# Designing a minibinder for a Chitinophagaceae plasmid stabilization protein

The target is a plasmid stabilization protein from Chitinophagaceae.

Target sequence: MGFQVLIKQEAHEDALAAYNYYEEKQAGLGERFLESLLNRYRQLSENPMANGFIAEDPLGVLRDVRLKRYPYVVVYEIIDQEVIVYAVHNTYRNPQNKLRKV

Starting binder sequence: MTKKERKKLNRRRAKVMKRVLKTFFEISGLDYKAFLKEAEEIAKNGVPVEEAVERIREIYGKKPQLNKGSLEFLLFLFQILHRFETN

Predicted starting complex, target first:
Amino acid sequence: MGFQVLIKQEAHEDALAAYNYYEEKQAGLGERFLESLLNRYRQLSENPMANGFIAEDPLGVLRDVRLKRYPYVVVYEIIDQEVIVYAVHNTYRNPQNKLRKV
Amino acid sequence: MTKKERKKLNRRRAKVMKRVLKTFFEISGLDYKAFLKEAEEIAKNGVPVEEAVERIREIYGKKPQLNKGSLEFLLFLFQILHRFETN
Repeated sequence: MGFQVLIKQEAHEDALAAYNYYEEKQAGLGERFLESLLNRYRQLSENPMANGFIAEDPLGVLRDVRLKRYPYVVVYEIIDQEVIVYAVHNTYRNPQNKLRKV
Repeated sequence: MTKKERKKLNRRRAKVMKRVLKTFFEISGLDYKAFLKEAEEIAKNGVPVEEAVERIREIYGKKPQLNKGSLEFLLFLFQILHRFETN
């Protein structure tokens, strides 16, 4: 009995862009990135309340969690027993993109 | 890089992709075996992405995890795995 993780299309697109970026750096890094990402999704399915809120979110509902070993955060919201993943954001890019509405 | 070295590398990369795929199915609650059966036929026959998405959607019916983006992502993961297993 855990949370259902629902990944929005834009978050999938973020993940694929990151995969391609890391594969251009070194063959095999893209798969390692995806493994780190999916491990965070699994942790969210088990305990999404473990991570804090994004302080700059004017609605006070968005949370993020950083990937292990990668400068990316998963941006999500908890609604009932669902985790809605809105973005996989590169922390070296403009932080306003984390708050881009759904 | 030698042929032997490439095959060894591809086996390691396939193992990582298998873990990624398994984790996706764990969090979604989808039947992995049913997916693999159809996905192998899609890869073998070179089916266009839009047709492949519809075939996979038909296996599972309506599920929240299976929006178009989720299905395209899933097929992308499988195509990567298939490439490593066949080279």

The structures and effects described here are predictions from a structural model, plausible but not verified by experiment.

## Helix 4 beside target Glu31

Problem: In the starting binder, our first template, Phe84 on helix 4 rests against target Glu31. Does Phe84Tyr tend to improve or spoil predicted binding?

Solution: It seems to do neither, so the template stays. Tyr84 adds a hydrogen bond to Glu31, which may only repay the cost of taking both polar groups away from water.

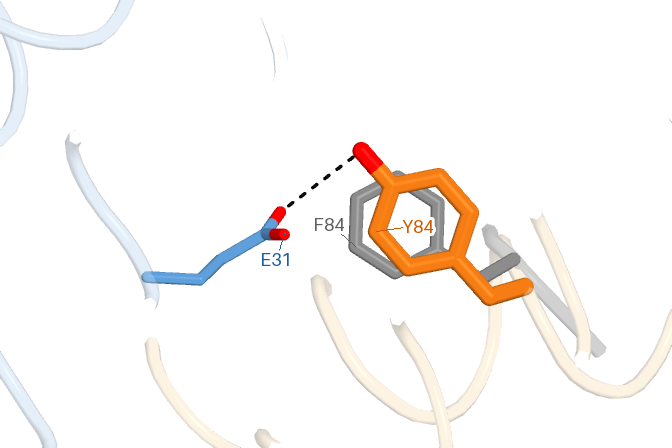
Phe84Tyr beside target Glu31, with the old side chain gray, the new one orange and the target residue blue. In every panel, a dashed line is a polar contact in that particular model; a bond that most other predictions lack is treated as absent in the text.

Problem: Phe84Leu replaces the same ring beside target Glu31 with a smaller, branched side chain. Does it make the binder stick better?

Solution: Yes, predicted binding improves, and this design becomes the template. Leu84 only grazes Glu31, while binder Ile80 now meets it. Removing the ring may give the charged glutamate more room.

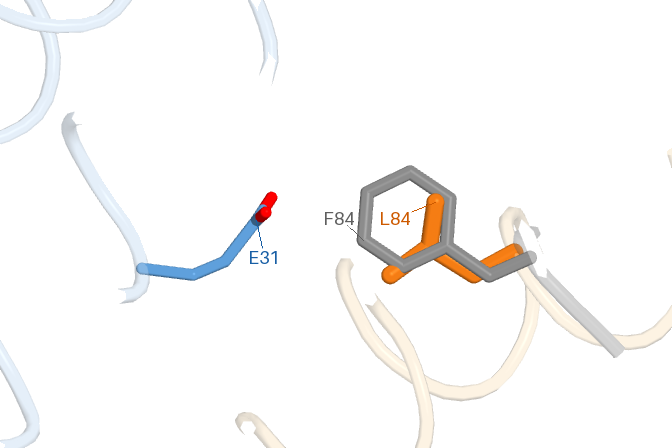
Phe84Leu beside target Glu31.

## Where helices 1 and 4 meet the target

Problem: Binder Glu26, on helix 1, forms a salt bridge with target Arg42, and Phe73, on helix 4, lies against target His12, Leu34 and Leu38. Estimate whether Glu26Arg/Phe73Tyr improves, impairs or maintains binding.

Solution: It likely impairs binding severely and is discarded. Arg26 puts a positive charge beside Arg42, binder Thr23 loses its hold on that arginine, and Tyr73 touches only target Leu16. Charge repulsion and a hydroxyl in a greasy site could both contribute.

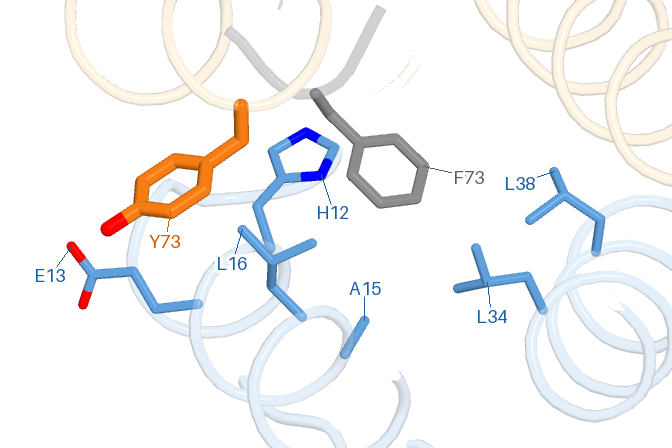
Phe73Tyr among target His12, Leu16, Leu34 and Leu38.

Problem: On helix 1, Val16 touches target Glu31 and Glu35, while Thr23 touches target Leu38 and hydrogen-bonds to Arg42. Does Val16Arg/Thr23Ile tend to help or spoil binding?

Solution: It seems to do neither in the model, and the template stands. Arg16 gains a salt bridge with Glu35 but approaches the positive target Arg32. Ile23 gives up the hydrogen bond and reaches target Asn39. The gains and losses may cancel.

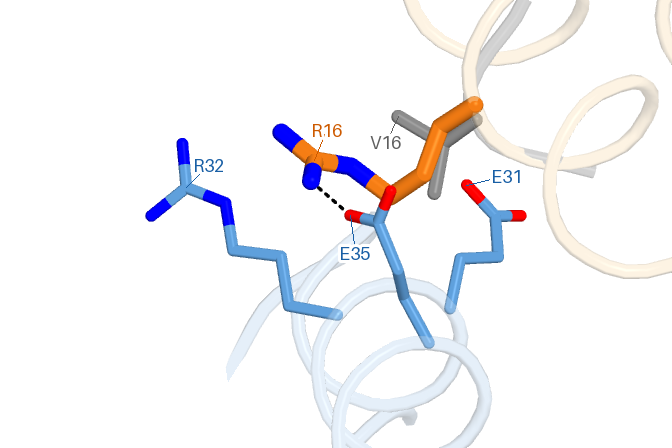
Val16Arg with target Glu31, Arg32 and Glu35.

Problem: On helix 4, Gly69 hardly reaches target Gln9 and His12, while Phe73 contacts target His12, Leu34 and Leu38. Does Gly69Met/Phe73Trp make the binder stick better?

Solution: No, predicted binding stays roughly where it was, and neither edit is kept. Met69 lies against target Ile7, Gln9 and His12. Trp73 hydrogen-bonds to His12 and touches target Ile7, Ala15, Leu34 and Leu37. Broader contact does not automatically make a better design.

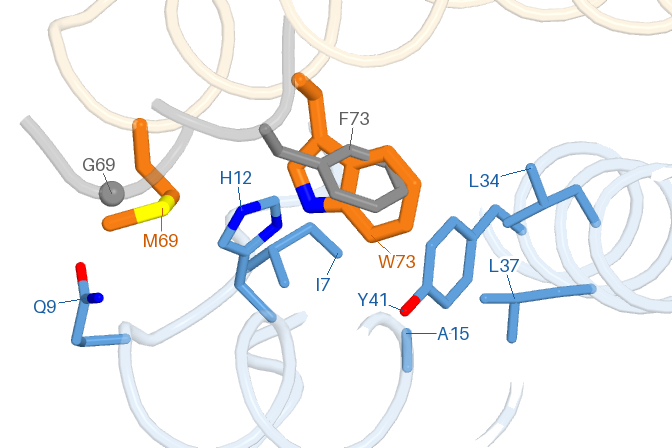
Gly69Met/Phe73Trp among target Ile7, Gln9, His12, Ala15, Leu34 and Leu37.

Problem: On helix 1, Arg13 forms salt bridges with target Glu23 and Glu31, and Val20 nestles against target Leu34, Glu35 and Leu38. Estimate the effect of Arg13Lys/Val20Tyr on binding.

Solution: It likely impairs binding, so the template stays. The binder shifts, Lys13 makes neither salt bridge, and Tyr20 reaches across to hydrogen-bond with target His12. The large ring may displace the helix, or lysine may be unable to span both glutamates as arginine does.

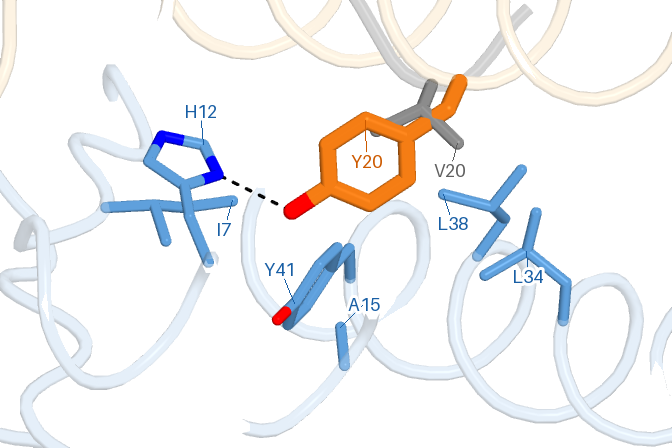
Val20Tyr near target His12, Ala15, Leu34 and Leu38, with the old binder laid onto the new pose.

## Helices 2 and 3, outside the contact surface

Problem: Binder Lys33, on helix 2, and Glu58, on helix 3, have no lasting contact with the target. Does Lys33Glu/Glu58Lys tend to improve or spoil binding?

Solution: It tends to improve predicted binding, and both edits join Leu84 in the template. Neither new residue holds on to the target, and binder Ile80 loses contact with target Glu31, so the contacts do not explain the gain.

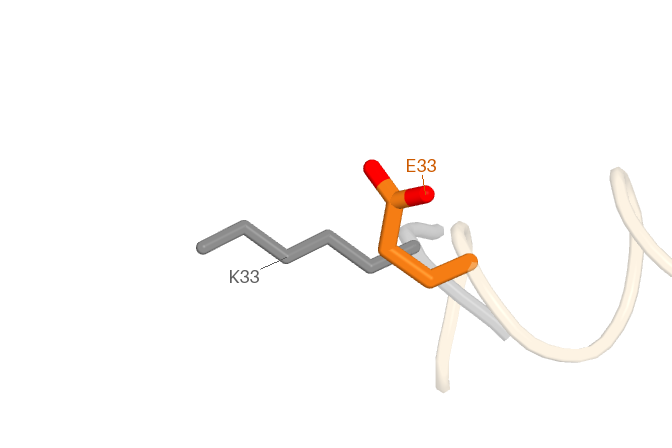
Lys33Glu, with the old binder laid onto the new pose and no target residue close enough to draw.

## Helix 1 along target Leu38 and Arg42

Problem: Binder Phe24 leans on target Leu38, and binder Glu26 pairs with target Arg42. Does Phe24Leu/Glu26Lys give a tighter grip?

Solution: No, predicted binding worsens, and the edits are dropped. Leu24 still touches Leu38, but Lys26 and binder Thr23 both lose Arg42. The charge reversal is a plausible cause, although the smaller side chain at 24 may share the blame.

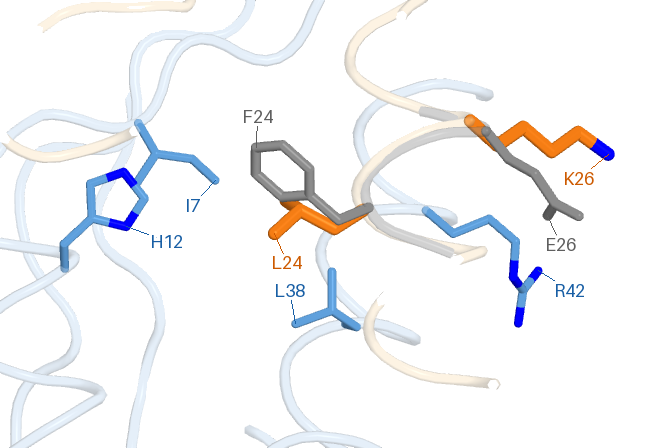
Phe24Leu/Glu26Lys with target Ile7, His12, Leu38 and Arg42.

Problem: Binder Thr23 touches target Leu38 and Arg42, hydrogen-bonding to the latter. Estimate whether Thr23Gln improves, impairs or maintains binding.

Solution: It likely maintains binding, and the template keeps threonine. Gln23 stays against Leu38 and hydrogen-bonds to target Asn39 instead. Together with the Ile23 design, this suggests that the bond from position 23 to Arg42 is replaceable.

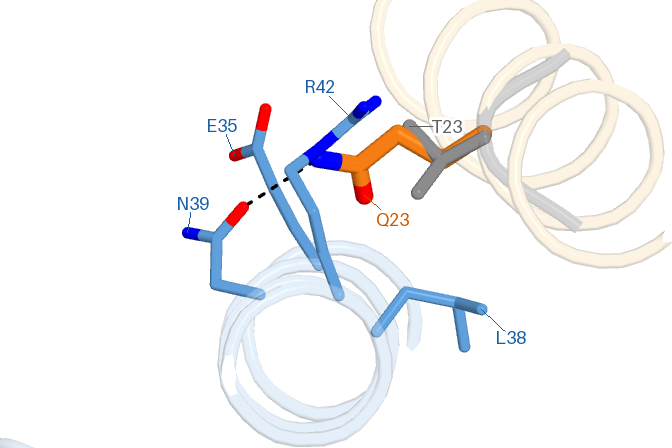
Thr23Gln among target Glu35, Leu38, Asn39 and Arg42.

Problem: Binder Val20 sits against target Leu34, Glu35 and Leu38. Does Val20Phe tend to improve or spoil binding?

Solution: It is predicted to spoil binding badly, so valine stays. Phe20 still touches both leucines, but binder Phe24 loses Leu38, and binder Thr23 and Glu26 lose contacts with target Arg42. The ring probably wedges the helices apart, which would also fit the Tyr20 design.

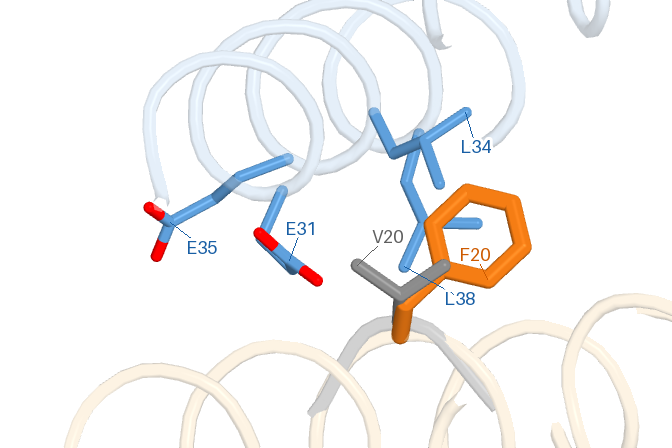
Val20Phe against target Glu31, Leu34, Glu35 and Leu38.

## Helix 3, away from the target

Problem: Binder Lys58 makes no consistent target contact. Does Lys58Glu, which restores the starting residue while leaving Glu33 in place, make the binder stick better?

Solution: No, predicted binding becomes much worse, and Lys58 stays. Glu58 also lacks a target partner, yet binder Ile27, Pro64 and Leu77 lose touch with target Val5, Leu6 and Leu34, respectively. Position 58 thus matters in this template, perhaps through the binder's fold or overall charge.

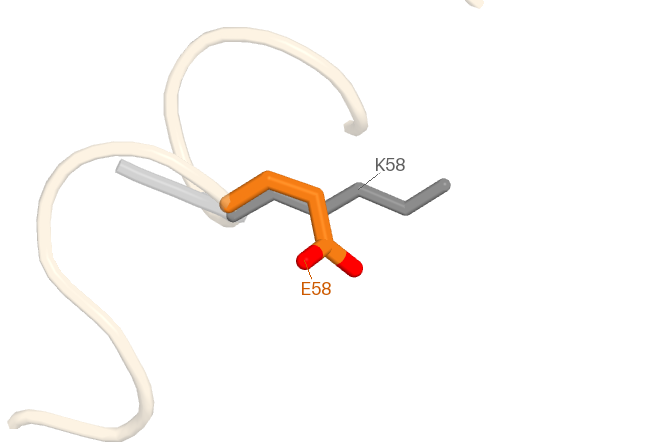
Lys58Glu, with no target residue near enough to draw.

## Around target Glu31 and His12

Problem: Met17, on binder helix 1, contacts target Glu31 and Leu34. Estimate whether Met17Ile strengthens, weakens or maintains binding.

Solution: It likely maintains binding, and the template is unchanged. Ile17 keeps Glu31 but no longer reaches Leu34, suggesting that this particular contact contributes little.

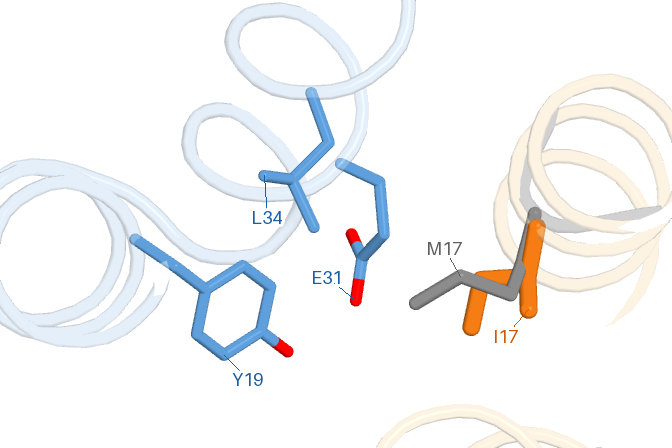
Met17Ile near target Tyr19, Glu31 and Leu34.

Problem: On helix 4, Ser70 hydrogen-bonds to target His12, and Leu84 just brushes target Glu31. Does Ser70Glu/Leu84His tend to improve or spoil binding?

Solution: It spoils predicted binding by a wide margin and is set aside. His84 hydrogen-bonds to Glu31, but Glu70 loses the bond to His12, and the binder's loop loses contacts with target Leu6 and Ile7. Glutamate may be too large for serine's place, though the edit at 84 could also cost something.

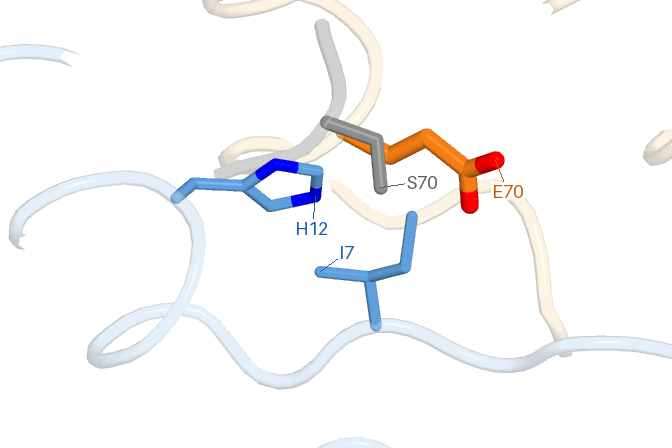
Ser70Glu beside target Ile7 and His12.

Problem: Binder Arg13 pairs with target Glu23 and Glu31, and Arg19, further along helix 1, pairs with target Glu35. Does Arg13Thr/Arg19Asn make the binder hold on better?

Solution: No, modelled binding is worse, and both arginines stay. Thr13 merely touches Glu31, and Asn19 finds no stable partner. Short, neutral side chains probably cannot replace the salt bridges to this acidic surface.

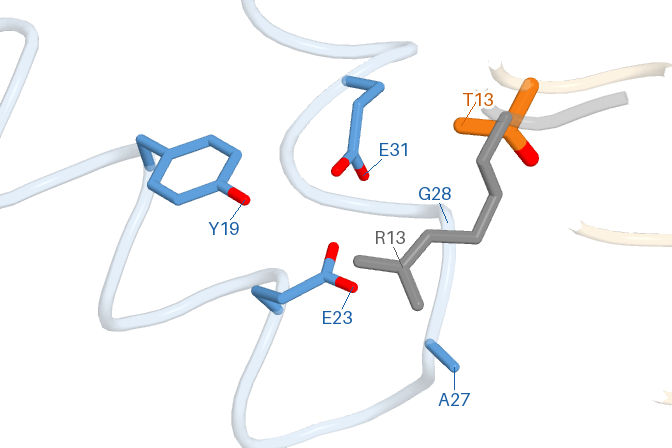
Arg13Thr with target Tyr19, Glu23, Ala27, Gly28 and Glu31.

## The binder's loop and neighboring helices

Problem: Asn67, in the binder's loop, hydrogen-bonds to the backbone of target Ile7, while binder Arg13 bridges target Glu23 and Glu31. Estimate how Arg13Phe/Asn67Thr affects binding.

Solution: It likely impairs binding greatly and is not kept. Phe13 covers target Ala27, Gly28 and Glu31 but cannot form salt bridges, and Thr67 lets go of the backbone. Losing polar anchors at two separate sites may explain the size of the drop.

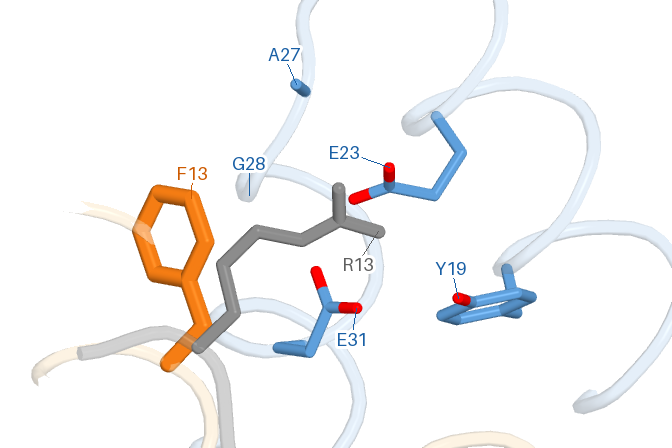
Arg13Phe with target Tyr19, Glu23, Ala27, Gly28 and Glu31.

Problem: Gln65, in the loop, skims target Gln4, Val5 and Leu6, and Ile80, on helix 4, rests on target Tyr19. Does Gln65Arg/Ile80Val tend to help or spoil binding?

Solution: It tends to spoil predicted binding, so the template stands. Arg65 hydrogen-bonds to Gln4 and lies against Leu6, but Val80 scarcely reaches Tyr19, and binder Glu26 loses its salt bridge with target Arg42. The losses appear to outweigh the new bond, though either edit could be responsible.

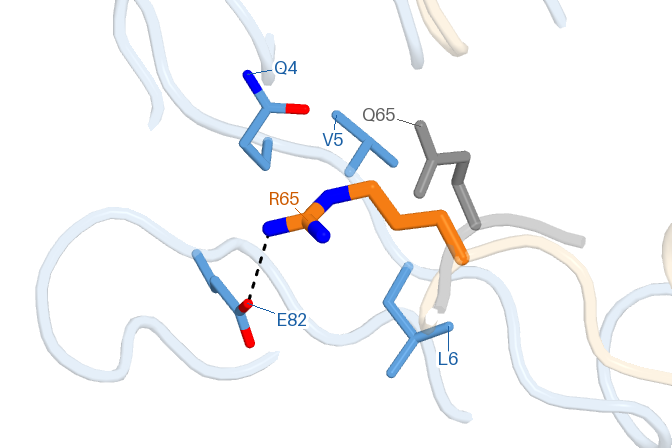
Gln65Arg beside target Gln4, Val5, Leu6 and Glu82.

Problem: Binder Arg19 pairs with target Glu35, and in this template Phe73 touches target His12, Leu16 and Leu34. Does Arg19Leu/Phe73Leu make the binder stick better?

Solution: No, computed binding weakens, and the edits are dropped. Leu19 cannot form the salt bridge, Leu73 keeps only Leu16, and binder Ser70 loses its hydrogen bond to His12. Both the missing charge and an underfilled hydrophobic site may matter.

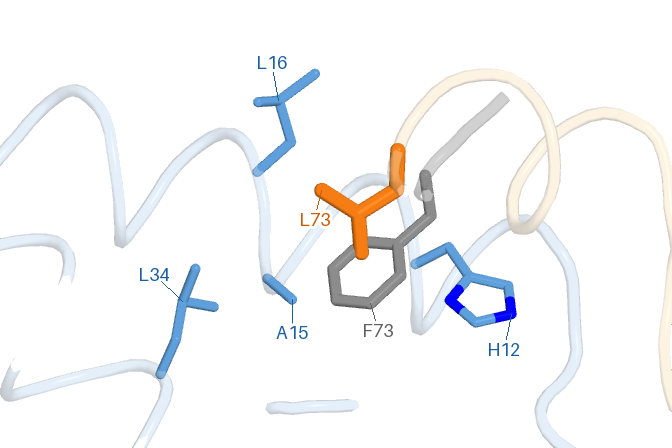
Phe73Leu among target His12, Ala15, Leu16 and Leu34.

## The whole interface

The best design is Lys33Glu/Glu58Lys/Phe84Leu, which is predicted to bind far better than the starting binder.

Final sequence: MTKKERKKLNRRRAKVMKRVLKTFFEISGLDYEAFLKEAEEIAKNGVPVEEAVERIRKIYGKKPQLNKGSLEFLLFLFQILHRLETN

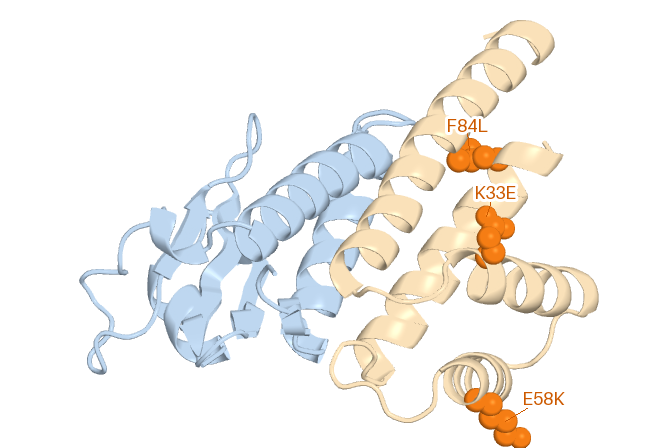
The final complex, with the target pale blue, the binder pale orange and the side chains changed by Lys33Glu/Glu58Lys/Phe84Leu as orange spheres.

The predictions favor complementary charges along binder helix 1: Arg13 for target Glu23 and Glu31, Arg19 for target Glu35, and Glu26 for target Arg42. Between them, they favor a compact Val20 against target Leu34 and Leu38, with binder Phe24 and Ile27 extending the hydrophobic face. On helix 4, they favor a large hydrophobic ring at 73, an isoleucine at 80 that reaches target Tyr19, and a small Ser70 that bonds to target His12. In the loop, Asn67 holds the target's backbone. Many of these preferences come from paired edits, so their individual weights are uncertain.

Single edits give the clearest advice: the predictions favor leucine over an aromatic ring at 84, valine over phenylalanine at 20, and lysine over glutamate at 58, even though it lies outside the interface. Positions 17 and 23 tolerate some change. The modelled results argue against bulk at 20, positive charge at 26, and trading existing salt bridges or the bonds made by Asn67 and Ser70 for new contacts elsewhere.